# Mutating a minibinder against UPF0311 protein PP1Y_Mpl9376

The target is UPF0311 protein PP1Y_Mpl9376, from Sphingomonadaceae.

Target sequence: MSQCQFPSLLTRPLFTMTVAVENMHEPGGPGGAGLRVANISGGSFTGDRLSGIILSGGIDWLTARGDGVTLLDARFVIQTDDGALIAMAFTGKRHGPADVMAALARGEKVDPAMYYLRIAPSFTTESRPYTWLNGVLAVGTGDRRPEGPVYQIHEIL

Starting binder: ESEAERLLKAALARGPNPWIEQLYRTVLSMKSFFERKLRAAGSGGERRAVDRREANFYRHALKKARRLIAAQ

In silico complex, binder last:
């Protein structure tokens, strides 16, 4: 009986991005499902193949799920140093031990290995140097810092 | 005031440009963000972290400002 050999699931660093998130509004929700909506004021990203800024006007929707998981849902535009516009969206999940999450809620810096923060970004662009981004799946790890979150993004090969 | 802010403001005084306007809005948004984070920083380490982000952002913003202005 033969089995297909799957490619190894490998990743390559794409870029690190720092996101300026502020102006949190709390519409809440039924049954204790807390929706928070924050503006993305900007940011920057740096990588081997592309670098630039995050444009203002983005949004981050955060849902506090009843089982202790925070769902992230963000949309924004990045612009490369050579002028390309790339729409970026990500979903994500954040959770961890109660004492660690309480420390994060207090605004303390916590080792990102002590909790789970992962995102799944996607990209849309017609700018030729970067159209290969339309065809990749990506993942990222997050570090929620007092000065705003940092994400290390990897391309799934 | 950052050099990027000064250059973008001067360029917009010479005439409208939507790409320069968007970058200018982002520069102003980030200026307010960094001011707030610096006021809120509770330690020298936190202040230095904010300063590094600020320097990195303005490096990119200035490069981009010069490119947009030169293309005008």
């Amino acid at each position: 009986m033969s089995q297909c050999q799957f490619p190894s699931l490998l990743t390559r660093p794409l870029f690190t991005m720092t996101v300026a998130v502020e102006n949190m509004h709390e519409p809440g929700g039924p049954g204790g499902a807390g929706l928070r909506v924050a503006n993305i004021s900007g940011g920057s990203f740096t990588g081997d193949r592309l670098s630039g800024i995050i444009l203002s006007g983005g949004i981050d929707w955060l849902t506090a799920r009843g089982d202790g998981v925070t769902l992230l849902d963000a949309r924004f535009v990045i612009q490369t140093d050579d002028g390309a516009l790339i729409a970026m969206a990500f979903t994500g999940k954040r959770h961890g031990p109660a004492d660690v999450m309480a420390a994060l809620a207090r605004g303390e810096k916590v080792d990102p290995a002590m909790y789970y923060l992962r995102i799944a970004p996607s990209f849309t662009t017609e700018s030729r140097p970067y159209t290969w981004l339309n065809g990749v799946l990506a993942v990222g790890t997050g570090d929620r810092r007092p000065e705003g979150p940092v994400y290390q993004i990897h391309e799934i090969l | 005031e950052s050099e990027a802010e000064r250059l973008l403001k001067a360029a917009l005084a010479r005439g409208p440009n939507p790409w320069i306007e968007q970058l200018y809005r982002t520069v102003l948004s980030m200026k307010s963000f960094f001011e707030r984070k610096l006021r809120a920083a509770g330690s020298g380490g936190e202040r230095r972290a904010v300063d590094r982000r600020e320097a990195n952002f303005y490096r990119h913003a200035l490069k981009k400002a010069r490119r947009l202005i030169a293309a005008q």

All structures and binding changes here are computed predictions, not experimental observations.

## 1. R25->W

The binder's R25, on helix 2, only grazes target S56. What does the bulky ring of R25->W do? Predicted affinity falls, so the start remains the running best. Tryptophan makes no more of S56, while binder S29 loses its hydrogen bond to the backbone of target S41, which may be the cost.

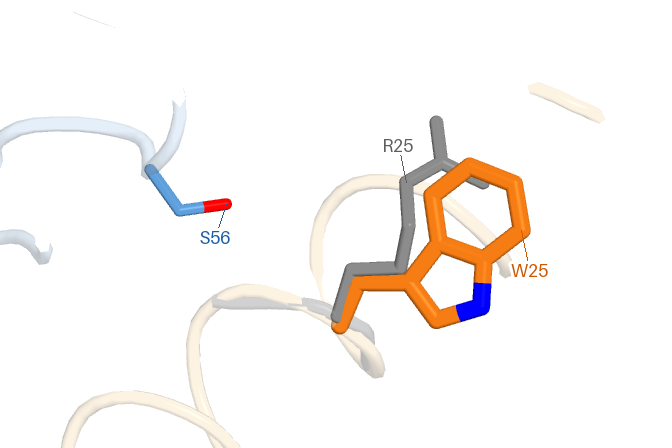
R25->W beside target S56, with the old side chain gray, the new one orange and the target blue. The close-ups each come from a single predicted structure, whose polar contacts are dashed; the text follows the consensus of the predictions, so the two can differ.

## 2. T26->S

Binder T26 rests against target L55 and hydrogen-bonds to both backbone and side chain of S56. Does T26->S, which removes just a methyl group, matter? Predicted affinity falls sharply, and the mutation is dropped. The variant cannot be placed reliably on the target, so no contacts explain the fall.

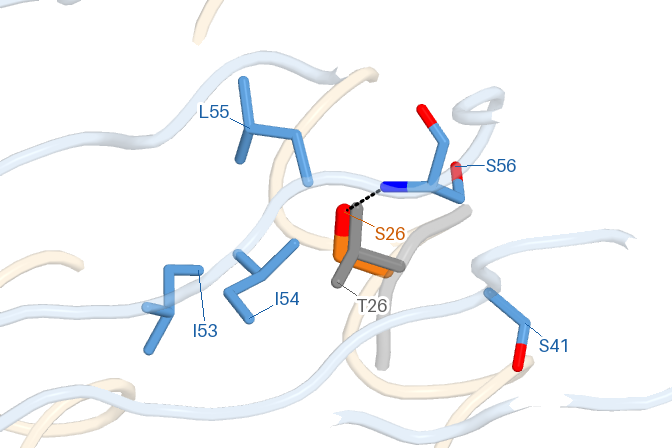
T26->S near target L55 and S56.

## 3. W19->Q

On helix 2, W19 lies against target L85. What happens when W19->Q substitutes a smaller, polar side chain? The variant is predicted to bind more tightly and becomes the running best. Glutamine merely brushes target Q79, so its contacts leave the gain unexplained.

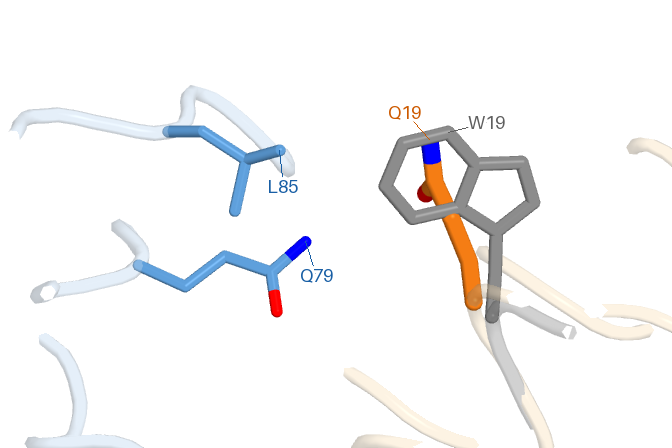
W19->Q with target Q79 and L85.

## 4. M30->N and R53->I

M30, on helix 2, sits against target A20 and the strand around G42. R53, on helix 3, touches target T18, hydrogen-bonds to the E147 and G148 backbone, and forms a salt bridge with E147. How do M30->N and R53->I fare together? The pair is predicted to bind far more weakly and is discarded. No dependable pose emerges. Polar asparagine may be a poor substitute for methionine's packing, but either mutation could be responsible.

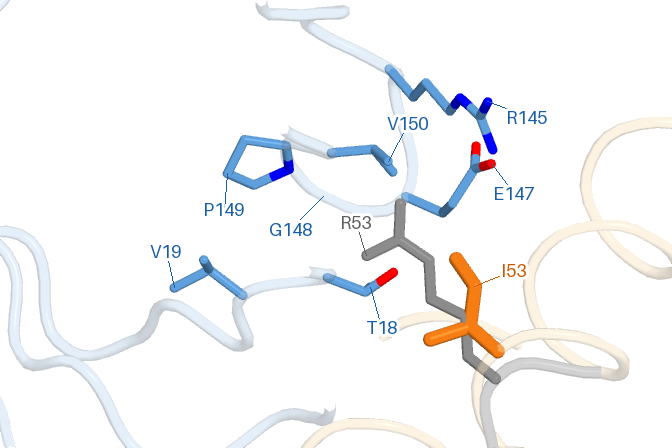
R53->I near target T18, E147 and G148.

## 5. E46->R and K64->S

On helix 3, E46 scarcely reaches target P146, and K64 leans on target Q79. What follows from E46->R with K64->S? Predicted affinity rises greatly, and both join Q19 in the running best. R46 now packs against target P146, while binder S64 and R67 gain hydrogen bonds to the target backbone at T80 and D82, respectively. These may outweigh contacts lost elsewhere, including R67's bond to the backbone of target D81, though neither mutation can be credited alone.

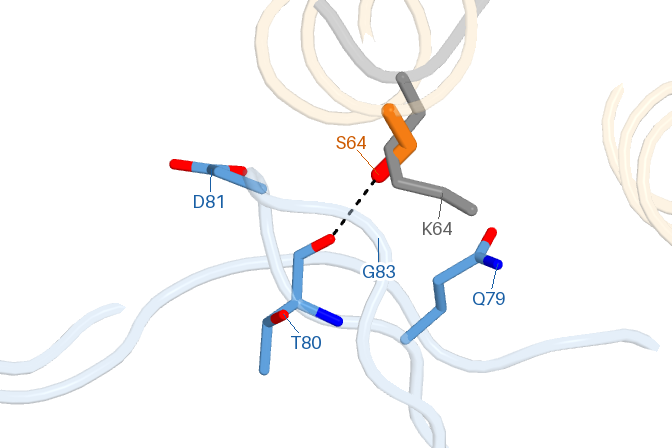
K64->S beside target Q79, T80 and D81.

## 6. K37->R and R53->E

K37, on helix 2, hydrogen-bonds to the backbone of target P146 and, like binder R53, touches target E147. What if K37->R accompanies the charge reversal R53->E? Predicted affinity hardly moves, and the running best stands. E53 keeps only the contact with target T18, while R37 bonds to the backbone of target E147, possibly compensating.

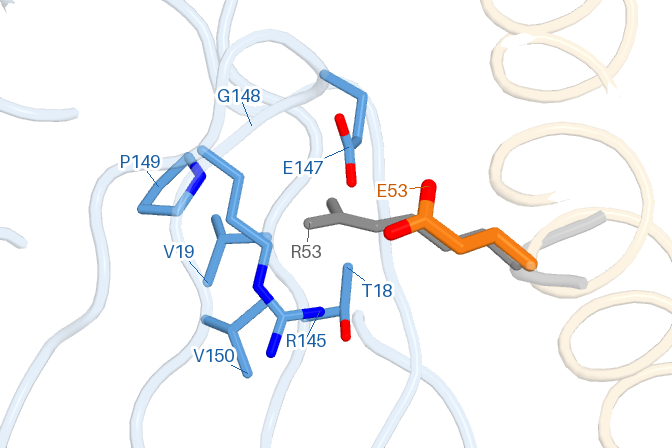
R53->E near target T18, R145 and E147.

## 7. R53->M and R67->K

Binder R53 engages the target's E147 loop, and R67, further along helix 3, touches target D82 and bonds to its backbone. Where do R53->M and R67->K lead? Predicted binding stays level, and neither is kept. M53 packs against target T18, A20 and E147, K67 retains only the packing with target D82, and binder N56 loses its bond to target S44. New packing may offset the lost hydrogen bonds.

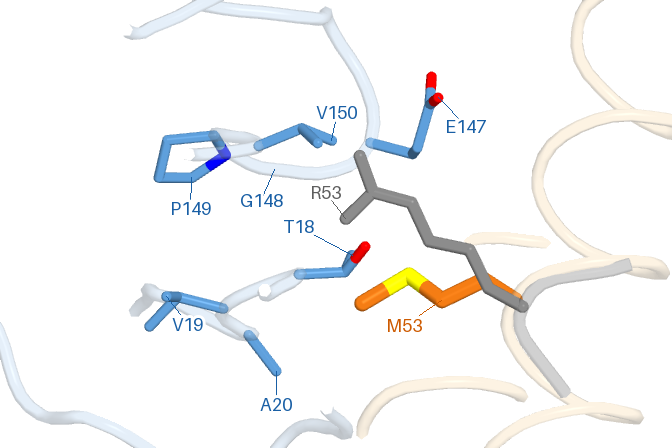
R53->M with target T18, A20 and E147.

## 8. T26->F and F57->W

Binder T26 bonds to target S56, and F57, on helix 3, covers target I53. What comes of enlarging both through T26->F and F57->W? Predicted affinity falls steeply, and the pair is set aside. With no trustworthy pose, crowding at either site and the loss of threonine's hydroxyl remain only plausible causes.

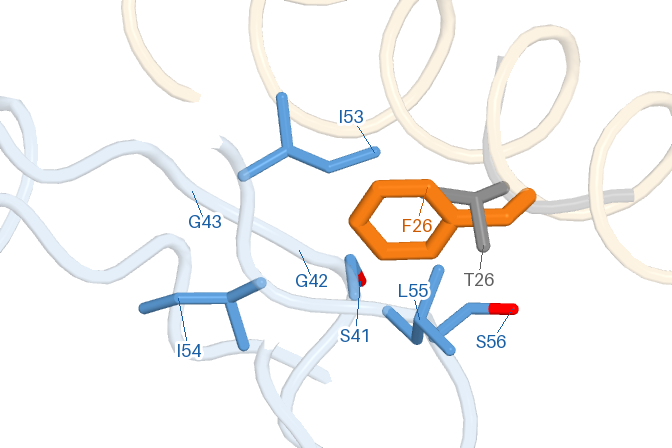
T26->F laid onto the earlier design's pose, near target I53, L55 and S56.

## 9. S29->V and R53->M

S29, on helix 2, bonds to the backbone of target S41, and binder R53 to that of target E147 and G148. What do the nonpolar replacements S29->V and R53->M bring? The variant is predicted to bind much like the running best, which stays. V29 rests against target S41 and S56, and M53 again reaches target A20. Packing seems able to stand in for polar contacts here.

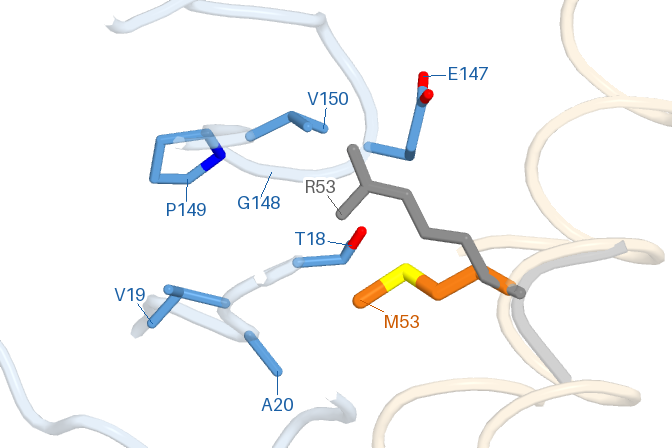
R53->M beside target T18, A20 and G148.

## 10. F33->Y

The ring of F33, on helix 2, lies on target A20. Does adding a hydroxyl through F33->Y change things? Predicted affinity is about the same, so phenylalanine stays. Tyrosine keeps that packing and bonds to the backbone of target E147, but binder K37 lets go of the same loop, which suggests an even trade.

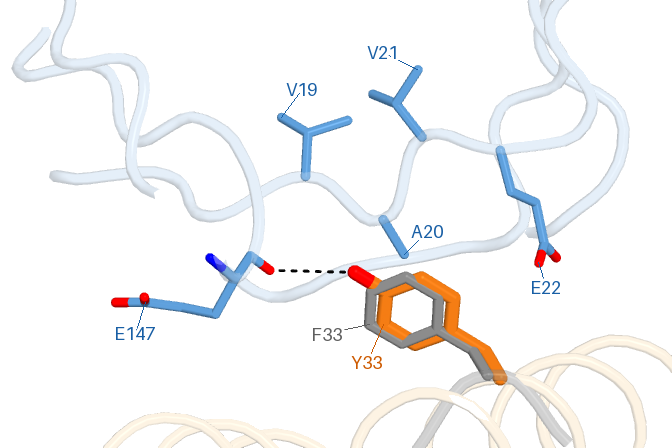
F33->Y with target A20, E22 and E147.

## 11. K63->R

K63, on helix 3, lies against target D81 in a salt bridge. How does K63->R compare? Predicted binding is essentially unchanged, and lysine is retained. Arginine makes the same contacts, so either positive side chain appears to suit this aspartate.

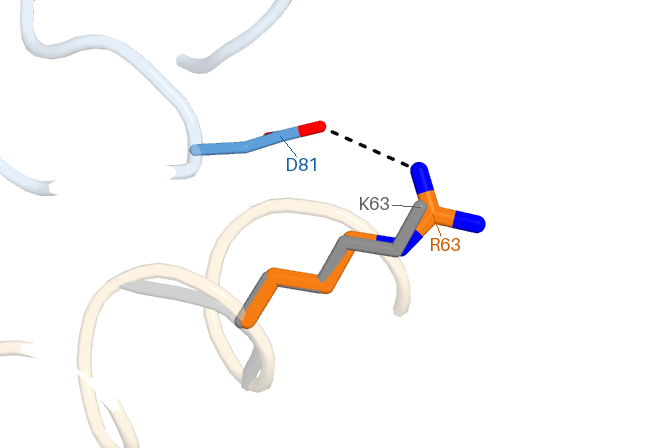
K63->R beside target D81.

## 12. T26->S

Binder T26 still meets target L55 and S56, but the running best now carries Q19, R46 and S64. What does T26->S do in this setting? This time predicted affinity holds steady, though the mutation is not adopted. Serine preserves the packing and hydrogen bonds. The methyl group is therefore not always needed, and the intervening mutations may have made the interface more forgiving.

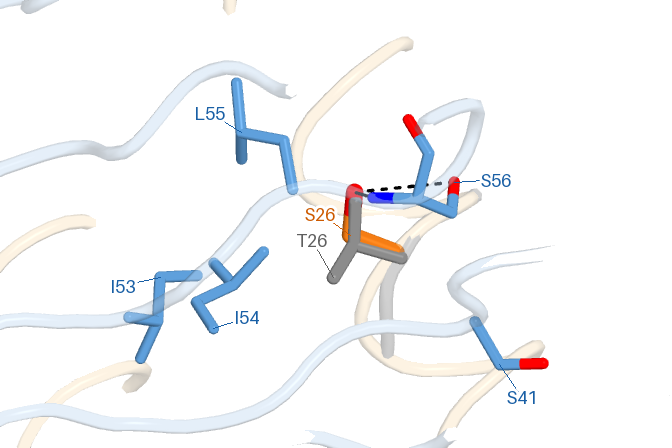
T26->S with target I53, L55 and S56.

## 13. R53->Q

Binder R53 pairs with target E147 but also sits near the like charge of target R145. What is the effect of neutralizing it with R53->Q? There is little change in predicted affinity, and arginine stays. Glutamine contacts only target T18, and binder K37 leaves the target's E147 loop as binder A49 meets it. The salt bridge may be worth little overall, perhaps because of the nearby repulsion.

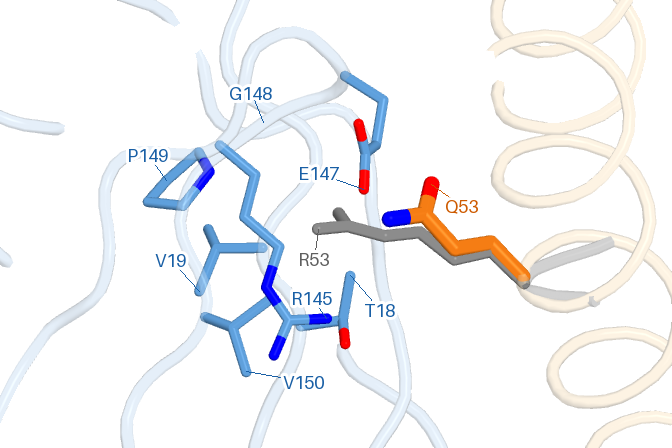
R53->Q near target T18, R145 and E147.

## 14. R53->M

What about R53->M alone, replacing the arginine that touches target T18, E147 and G148? The variant is predicted to bind about as tightly as the running best and is not carried forward. Methionine lies on target T18, A20 and E147, while binder N56 again loses its bond to target S44. Such tolerance hints that M30->N drove the fall in variant 4, although branched isoleucine is never tested alone.

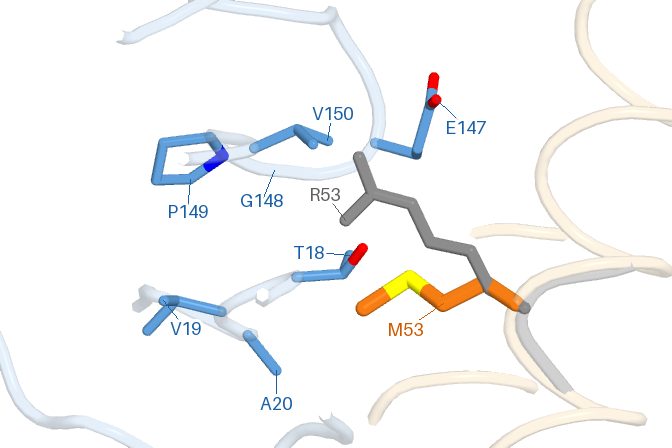
R53->M among target T18, A20 and E147.

## 15. L23->V

L23, on helix 2, lightly touches target I53 and Q79. Does shortening it with L23->V register? Predicted affinity barely shifts, and leucine remains. Valine skims those residues and target L55, so the position is probably peripheral. New contacts from binder M30 to target G43 and binder N56 to target T46 bring no evident benefit.

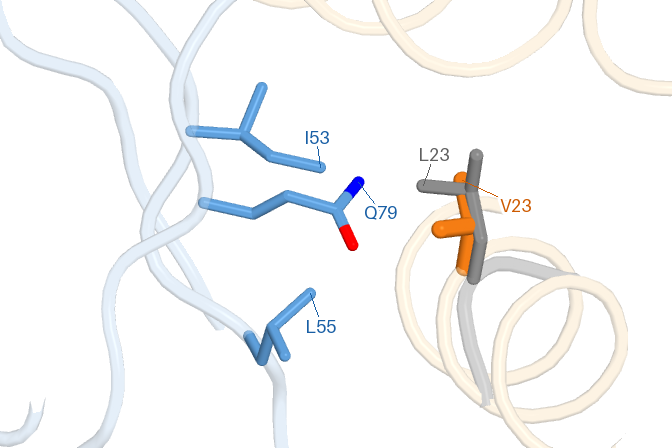
L23->V with target I53, L55 and Q79.

## 16. M30->W and A61->V

Binder M30 fits against target A20, S41 and G42, while A61, on helix 3, just reaches target I53. How does the added bulk of M30->W and A61->V play out? The variant is predicted to bind much more weakly and is rejected. No reliable complex is modelled. Tryptophan may be too large and rigid for methionine's place, but valine could also crowd the interface or strain its helix.

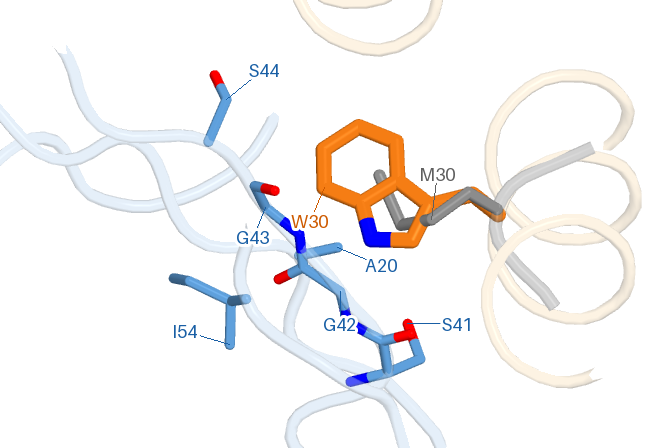
M30->W near target A20, S41 and G42.

## 17. S29->K and F33->I

Binder S29 bonds to the backbone of target S41, and F33 covers target A20. What results from S29->K with F33->I? Predicted affinity falls, leaving the running best in place. K29 touches target S41 without the hydrogen bond, and I33 meets target E22 instead of A20. Binder M30 loses target S41, and binder K37 loses the target's E147 loop. Uncovering A20 may contribute, but the two mutations cannot be separated.

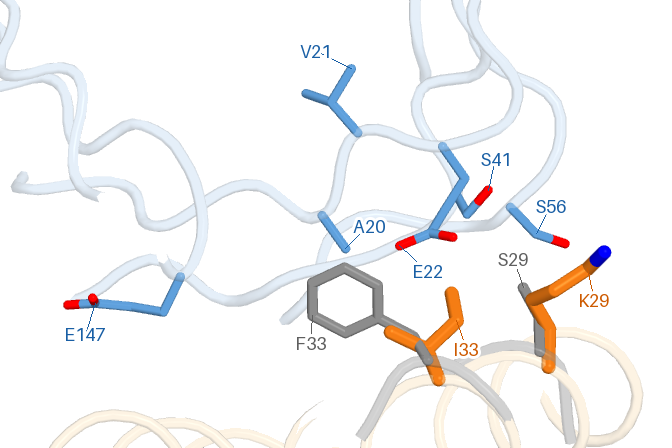
F33->I and S29->K with target A20, E22 and S41.

## 18. S64->I

Binder S64 hydrogen-bonds to the backbone of target T80. What if S64->I makes it larger and nonpolar? Predicted binding is comparable, and serine stays. Isoleucine spreads over target I53, Q79, T80 and D81, apparently making up in packing for the missing bond.

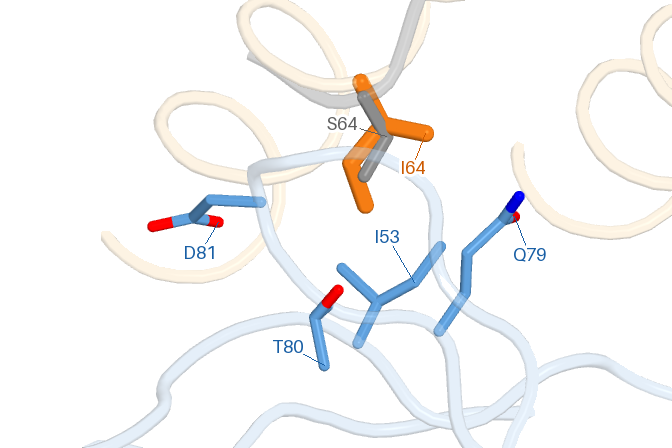
S64->I with target I53, Q79, T80 and D81.

## 19. R36->N

R36, on helix 2, forms a salt bridge with target E22. How does the short, neutral side chain of R36->N do? Predicted affinity is much the same, and arginine is kept. Asparagine makes no lasting target contact, so the bridge probably contributes little, as is common for ion pairs exposed to water.

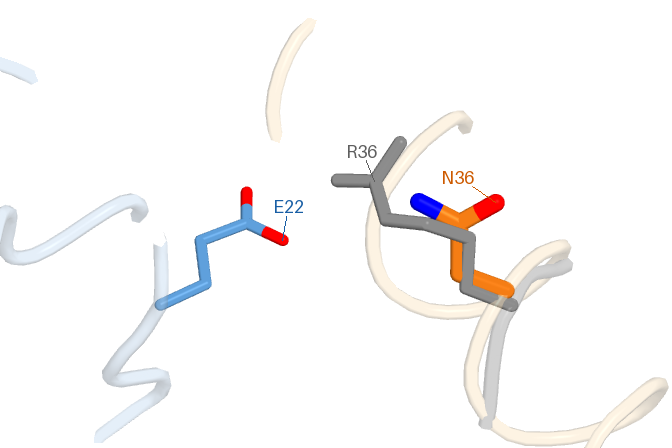
R36->N near target E22.

## What this target wants

The best design overall carries W19->Q, E46->R and K64->S. Its interface is modelled with confidence, and it is predicted to bind far more tightly than the start.

Final binder: ESEAERLLKAALARGPNPQIEQLYRTVLSMKSFFERKLRAAGSGGRRRAVDRREANFYRHALKSARRLIAAQ

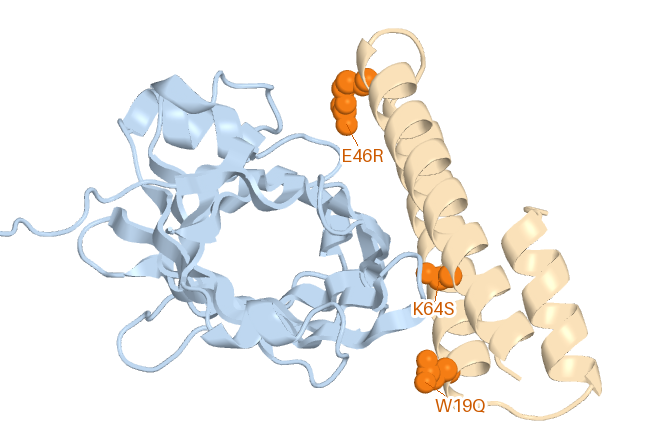
The final complex, with the target pale blue, the binder pale orange and side chains that differ from the start as orange spheres.

The predictions favor two helices laid across the target's strands and neighboring loops. On helix 2, they favor a small hydroxyl side chain at 26 for target L55 and S56, with threonine safer than serine, and glutamine over tryptophan at 19. Flexible, nonpolar M30 and an aromatic ring at 33 appear to suit the surface around target A20, though the evidence against alternatives comes from paired mutations.

On helix 3, the favored arrangement has F57 on target I53, with H60 and a positive side chain at 63 meeting target D81. Binder R46 and S64 are favored as a pair, and isoleucine serves about equally at 64. The salt bridges from binder positions 36 and 53 appear dispensable, and 53 accepts varied chemistry despite its extensive contacts.

The predictions argue against tryptophan at binder position 25, enlarging 26 and 57 or 30 and 61 together, pairing N30 with I53, and pairing K29 with I33.